A minibinder against the X-Tfes XVIPCD domain-containing protein, mutant by mutant

The surface this binder covers on the X-Tfes XVIPCD domain-containing protein consists mainly of beta strands and their adjoining loops, with a mix of aromatic and charged side chains. The binder is a helical protein of 92 residues. All structures and effects on binding here are computed, not measured.

Target: MNDPRQTSHPDHPMYQQIECGVHAIDAAHGRAPDQNSARLIAALLPLAKESGLSRVDHVLMSEANKTGVHGGENVFVVQGDPTNPAHLRAHMKTEQALATPEEQSFARAQQSAAPGEVMQQPERTQTPQLGQ

Starting binder: NNLSEADIARLERLADRATRDNADEVGEQAFKVATRMLARTRRGTPGYRVLRLIANLAEGLMEGGLSPERFEALKRYLRRAIRRLRRIRRAQ

This is the structural model for those sequences.
């Protein structure tokens, strides 16, 4: 089974960075990690790899805005300082991440190049495929 | 010429109408335009590099809750990047 949670898995270091970021978000909201946290961590791995990140320095959630969007509509992975225009980042809809089974996310990460390598551009966008 | 005039003009209009109140909407729309353009642009070209920057700045706008200072910086950098993109198109 392809499982980035295994210490020997080539994506394990990036998985841990994402896990750390997601758990920090959970802690900031006074909650223990749960199945939603696990699905989010798993979904962010292929997102980061497909977007060409070699590491994940931050995980961020969007905040509510005046258009009625609930806080946390988007989740971001960031390499570098978010205030630096040259930083790397990617995002996906939180709802899509939570709707995606972990095994599906790990399979998609397996199709990606090693962390830090840029995949072939998606036919229509650079964002991860959100409809799975 | 791989950089569409219509797409650059759309990015310009989005950047010009950006406010703190609509930053997430503008950011999402600008990101979609930029990623569409990236799909048609060869990696390693100046246009590709500037489009990547535009996409990153657009994602920054999508964070929500932006301080006035961060919003103004993102908007300024976005407008600058779009001007650079237009100069690249003219040079083709």
């Amino acid at each position: 089974m392809n499982d980035p949670r295994q210490t020997s898995h080539p994506d394990h270091p990036m998985y841990q960075q994402i896990e750390c970021g997601v758990h920090a978000i959970d802690a900031a909201h006074g909650r223990a990690p749960d199945q939603n946290s696990a699905r989010l961590i798993a979904a962010l791995l292929p997102l980061a790899k497909e977007s060409g990140l070699s590491r994940v320095d931050h995980v961020l959630m969007s905040e509510a805005n005046k258009t009625g969007v609930h806080g946390g509509e988007n989740v971001f992975v960031v390499q570098g300082d978010p205030t630096n225009p040259a930083h790397l980042r990617a995002h996906m809809k939180t709802e899509q991440a939570l709707a995606t089974p972990e095994e599906q996310s790990f399979a998609r990460a397996q199709q990606s190049a090693a962390p830090g390598e840029v995949m072939q551009q998606p036919e229509r966008t650079q964002t991860p495929q959100l409809g799975q | 010429n791989n950089l569409s005039e219509a797409d650059i003009a759309r990015l310009e209009r989005l950047a010009d109408r950006a406010t703190r109140d609509n930053a997430d909407e503008v950011g999402e729309q600008a990101f979609k335009v930029a990623t569409r353009m990236l799909a048609r642009t060869r990696r390693g070209t100046p246009g590709y590099r500037v489009l990547r920057l535009i996409a990153n700045l657009a994602e920054g706008l999508m964070e929500g809750g932006l301080s006035p200072e961060r919003f103004e910086a993102l908007k300024r950098y976005l407008r600058r990047a779009i001007r650079r993109l237009r100069r690249i198109r003219r040079a083709q």

Flagging F31L/T35L/E63Q first: probably looser than the starting design, our initial running best. Binder F31, in helix 2, originally rests on target H91 and T127, while T35 has no steady partner. Binder E63, in helix 3, shares a backbone hydrogen bond with the target's own E63, lies against F76 and forms a salt bridge with R89. The mutant removes both a ring and a charge and cannot be placed reliably, so the blame can't be assigned.

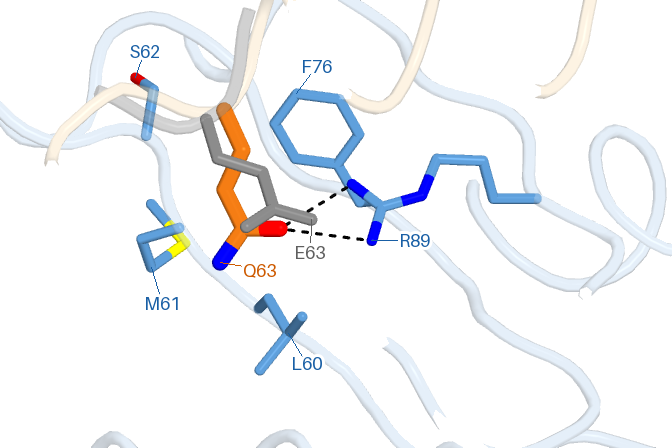
E63Q near target L60, F76 and R89, with the old side chain gray, the new one orange and target residues blue. Here and below, any dashes link polar atoms that lie close in one sampled model; the text goes by what most predictions agree on, which may be fewer bonds.

Predicted affinity after E63M stands about level with that of the running best. Methionine gives up the salt bridge but lies against target L60, F76 and R89, and the binder shifts. Nonpolar contact may make up for the lost charge pair. The starting design stays.

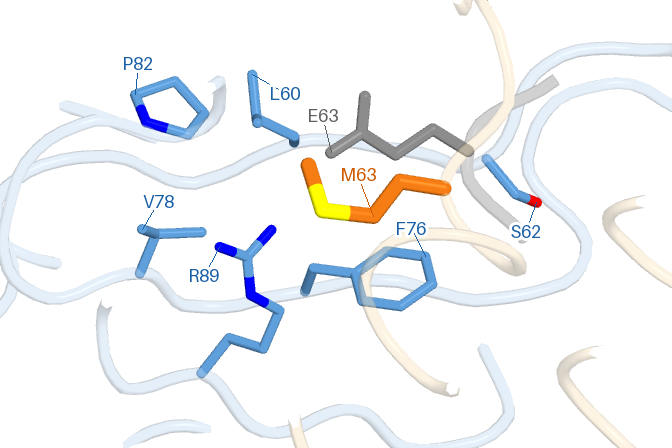
E63M with target L60, F76, P82 and R89.

F31E versus the running best: weaker, by prediction. The ring that covered target H91 and T127 becomes a carboxylate, and no dependable pose emerges. This single change suggests the spot prefers a broad nonpolar surface to an acid that is costly to strip of water.

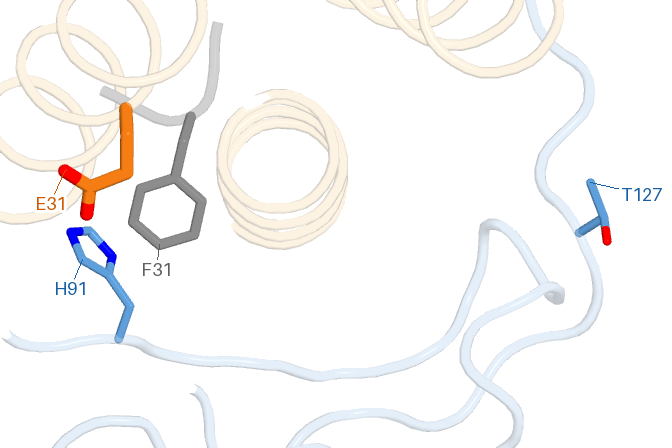
F31E beside target H91 and T127.

The thing to know about E28W/N56L/M62L is that it is predicted to weaken the interaction. Binder E28 in helix 2 had a salt bridge with target K93. In helix 3, N56 hydrogen bonded to the backbone of target H87, and M62 sat on F76 and H91. Tryptophan and leucine cannot reproduce those polar links, but with the docking now uncertain, no one mutation can be singled out.

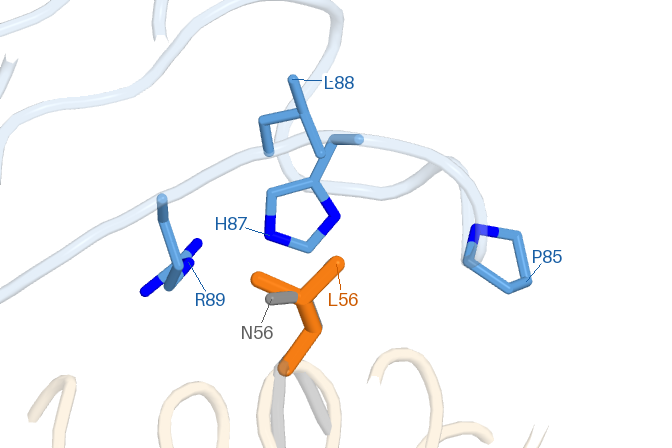
N56L laid onto the earlier pose, near target P85, H87, L88 and R89.

After A39V/M62Q/E63K, the binder is expected to lose affinity. Binder A39, in helix 2, only grazed target P122. The other mutations put a polar amide against target F76 and H91 and a positive charge near R89. Either could plausibly hurt, though the model offers no trustworthy arrangement to check.

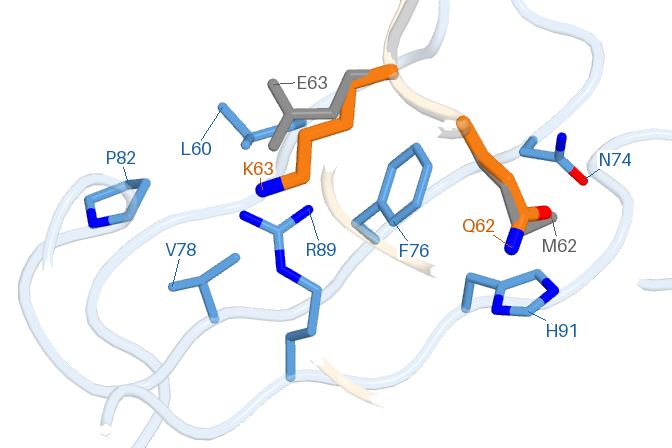
E63K and M62Q laid onto the earlier pose, near target F76, R89 and H91.

With R70N present, the binder's modelled hold tightens greatly. Binder R70, in helix 4, hydrogen bonded to the backbone of target P82 but sat close to the likewise positive R89. Asparagine rests on P85 instead. As the pose shifts, binder N56 gains hydrogen bonds with target R89 and binder E63 gains one with H87, while binder L53 and Y77 leave P85. Relief of repulsion may contribute, as may the new seating. This becomes the running best.

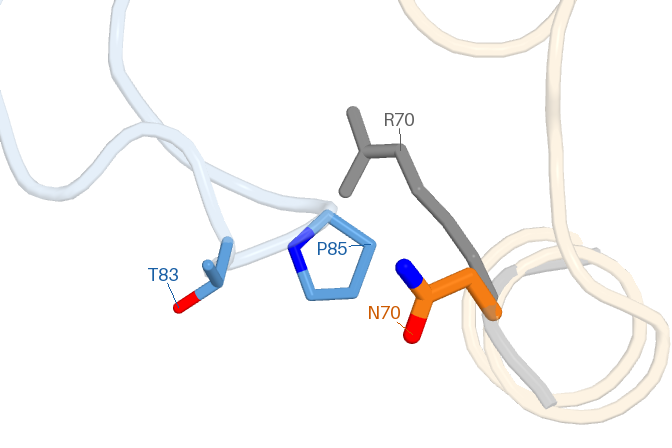
R70N near target T83 and P85, with the old binder laid onto the new pose.

Flagging K32A/E59S/N70R: probably tighter than the running best. Binder position 32, in helix 2, has no steady contact either way. E59, in helix 3, lay along target R89, A90 and H91 and hydrogen bonded to H91. The shorter serine hydrogen bonds to both R89 and H91, perhaps letting the helix sit more snugly on the strand.

Arginine's return at 70 restores its P82 bond and its closeness to R89, and the hydrogen bonds gained with R70N disappear. So that repulsion is evidently tolerable. This mutant is carried forward and differs from the start only by K32A/E59S, though neither is tested alone.

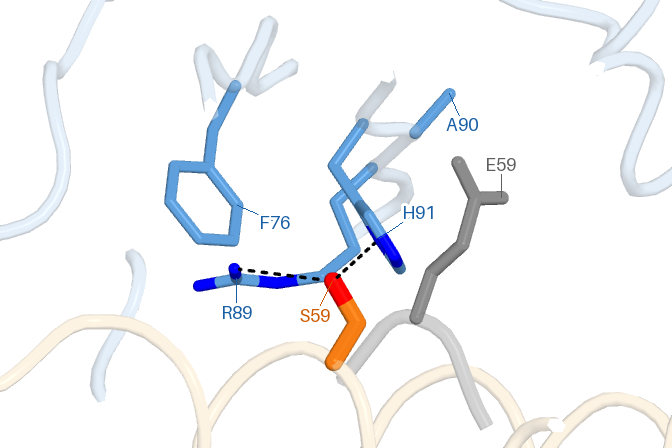
E59S with target F76, R89, A90 and H91.

Predicted affinity after E63K stands far below that of the running best. Binder E63 was paired with target R89, and with lysine there the complex has no convincing pose. The likely reason is that attraction turns into repulsion, which fits the milder result with neutral methionine.

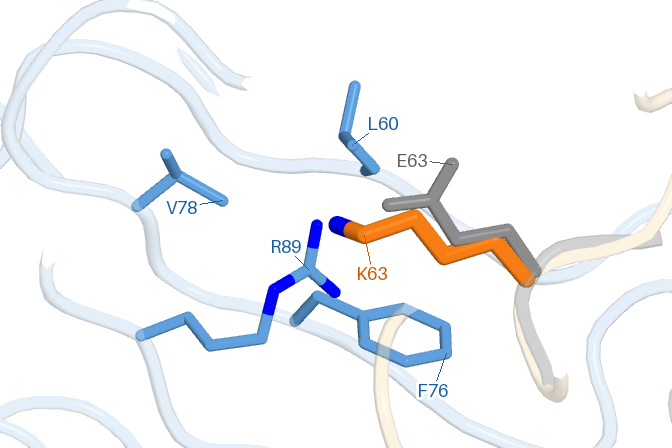
E63K laid onto the earlier pose, near target L60, F76, V78 and R89.

T35E/N56Q/E63M versus the running best: much weaker in the model. Binder position 35 still has no steady partner. Q56 touches target L88 in place of asparagine's backbone bond to H87 and contact with R89. M63 meets target L60, F76 and P82 but loses R89, and the binder shifts. Since E63M was tolerated earlier, suspicion falls on its companions, although the background has changed too.

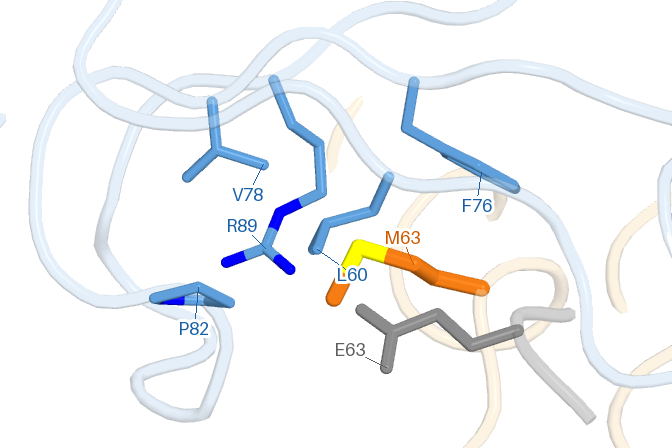
E63M with target L60, F76, P82 and R89.

E28D/L53I/E63D is predicted to weaken the interaction severely, and its placement is unresolved. Binder E28 and E63 formed salt bridges with target K93 and R89 respectively, while L53 in helix 3 just brushed P85. The mutations look conservative, but aspartate has less reach than glutamate, and both it and isoleucine suit helices less well than the residues they replace. Any of these could matter.

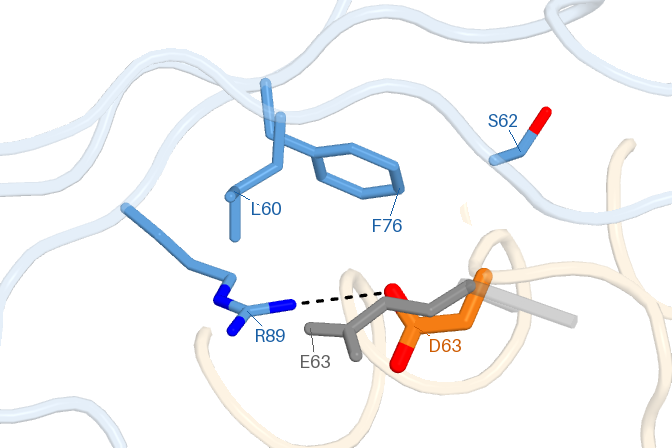
E63D near target L60, S62, F76 and R89.

After D24N, expect a loss in affinity. Binder D24, in helix 2, hydrogen bonded to target N65, whereas asparagine bonds to and rests on H70. The shifted pose even adds a salt bridge from binder D21 to target K66, though binder N56 stops packing against R89. These contacts don't clearly explain the loss.

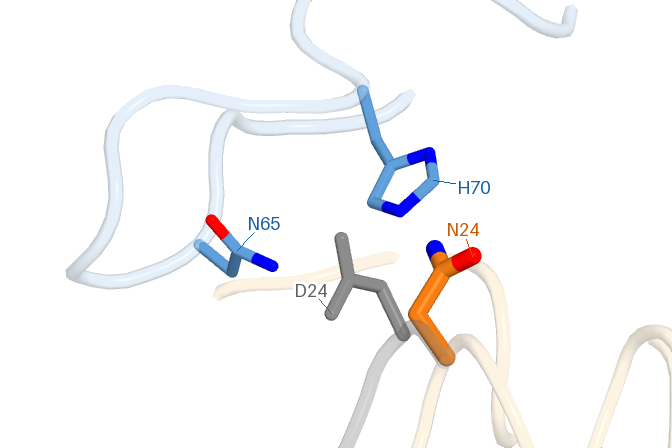
D24N with target N65 and H70.

With A55R in place, the hold is predicted to tighten. Binder position 55, in helix 3, makes no steady target contact as either residue. The pose moves, however, bringing binder L53 onto target A86, E63 more closely against R89, and L74 onto P85. The benefit appears indirect, and its cause is unclear. A55R joins the running best.

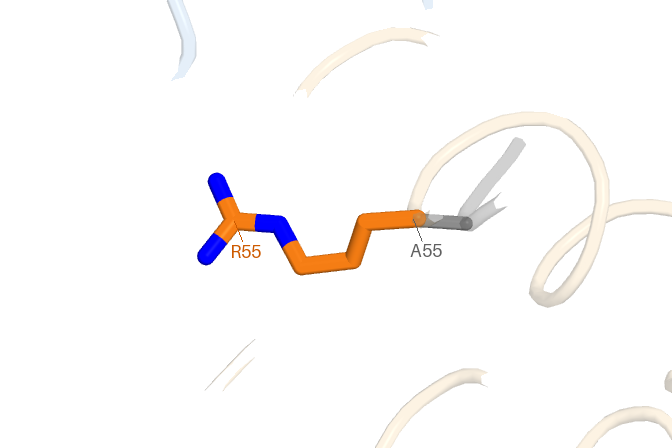
A55R, with no target residue close enough to be drawn.

Flagging F31T/N56D/E63W: probably far looser than the running best. Binder F31 was on target H91, N56 on R89, and E63 on both F76 and R89. The mutant loses an aromatic ring, adds an acid and swaps a salt bridge partner for a bulky indole. No credible pose remains to separate these effects.

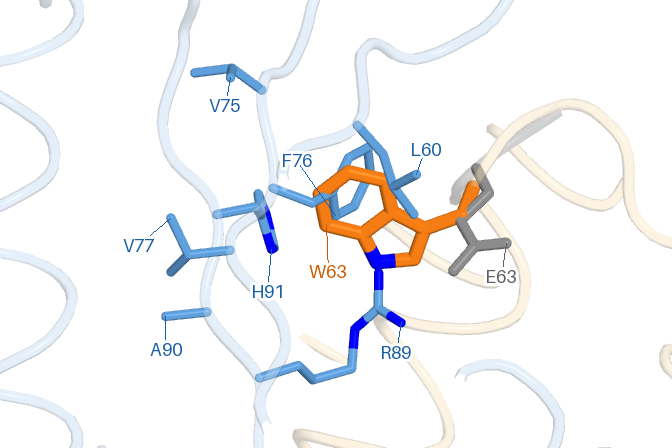
E63W laid onto the earlier pose, near target L60, F76, R89 and H91.

Computed affinity after G60A stands below that of the running best. Both residues at this helix 3 position only skim target R89. Yet the binder shifts, S59 loses its hydrogen bond to R89, and binder E63 no longer packs against it. Alanine usually favors a helix, but here even a methyl group may disturb the close approach to the strand.

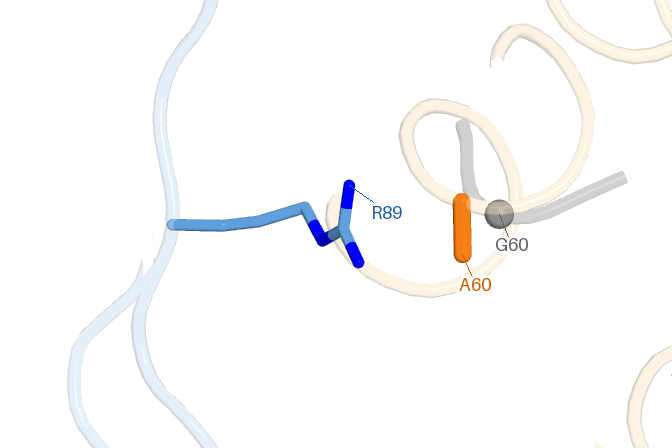
G60A beside target R89.

R43E/R52A/S59V versus the running best: predicted to be much weaker. The binder adopts a different pose, in which loop residue E43 finds target R108, where arginine had no steady partner. In helix 3, A52 loses arginine's hydrogen bond to the backbone of target S51. V59 hardly reaches H91 and lacks serine's bonds to R89 and H91. One new salt bridge apparently does not offset these changes.

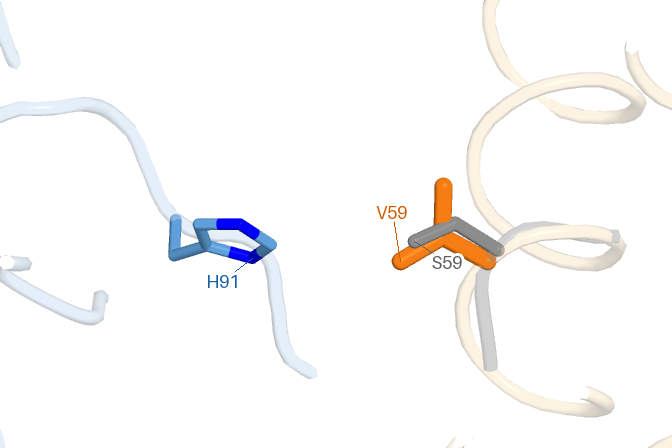
S59V near target H91, with the old binder laid onto the new pose.

N56Y/M62P/R70S is expected to weaken the interaction sharply, and the model cannot settle on a placement. Binder N56 lay on target R89, M62 on F76 and H91, and R70 bonded to the P82 backbone. Proline inside helix 3 is an obvious suspect because it disrupts helical hydrogen bonding, but it is not tested alone.

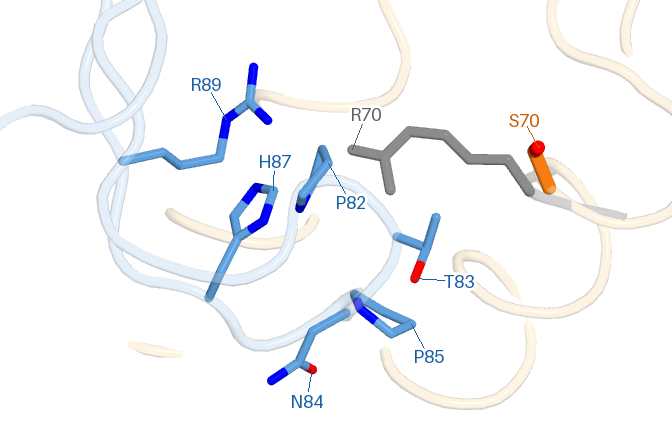
R70S laid onto the earlier pose, near target P82, P85, H87 and R89.

The best design overall carries K32A/A55R/E59S. It is predicted to bind far better than the start, with a confidently modelled interface.

Final binder: NNLSEADIARLERLADRATRDNADEVGEQAFAVATRMLARTRRGTPGYRVLRLIRNLASGLMEGGLSPERFEALKRYLRRAIRRLRRIRRAQ

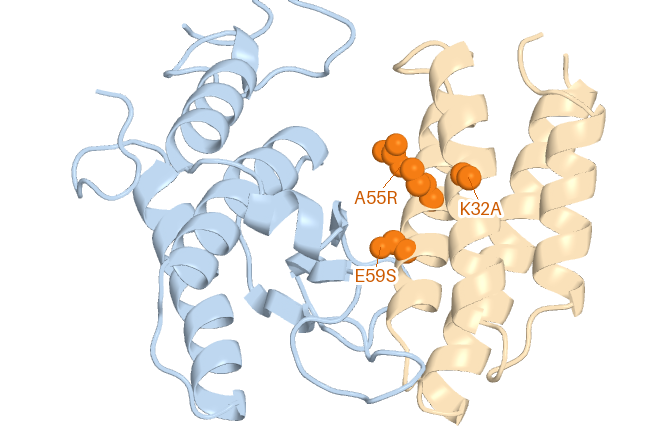
The final complex, with the target pale blue, the binder pale orange and side chains that differ from the start as orange spheres.

For this target, the predictions favor a helix lying close against F76, R89 and H91. On the binder, that means a small hydrogen-bonding serine at 59, glycine at 60, methionine at 62 and glutamate at 63 to pair with target R89. Methionine at 63 is tolerated in the starting design. Keep the ring of binder F31 on target H91, along with binder D24 and the indirectly helpful R55.

Binder L53, L57, L74 and Y77 give nonpolar cover to target P85 and A86, while R52 and R70 bond to the target's backbone. Asparagine at 70 is also favored in the starting background. The clearest things to avoid are lysine at 63, glutamate at 31 and even alanine's extra bulk at 60. Every mutant altering binder N56 or M62 fares worse in the model, but always alongside other changes, so the case for keeping those two is less certain.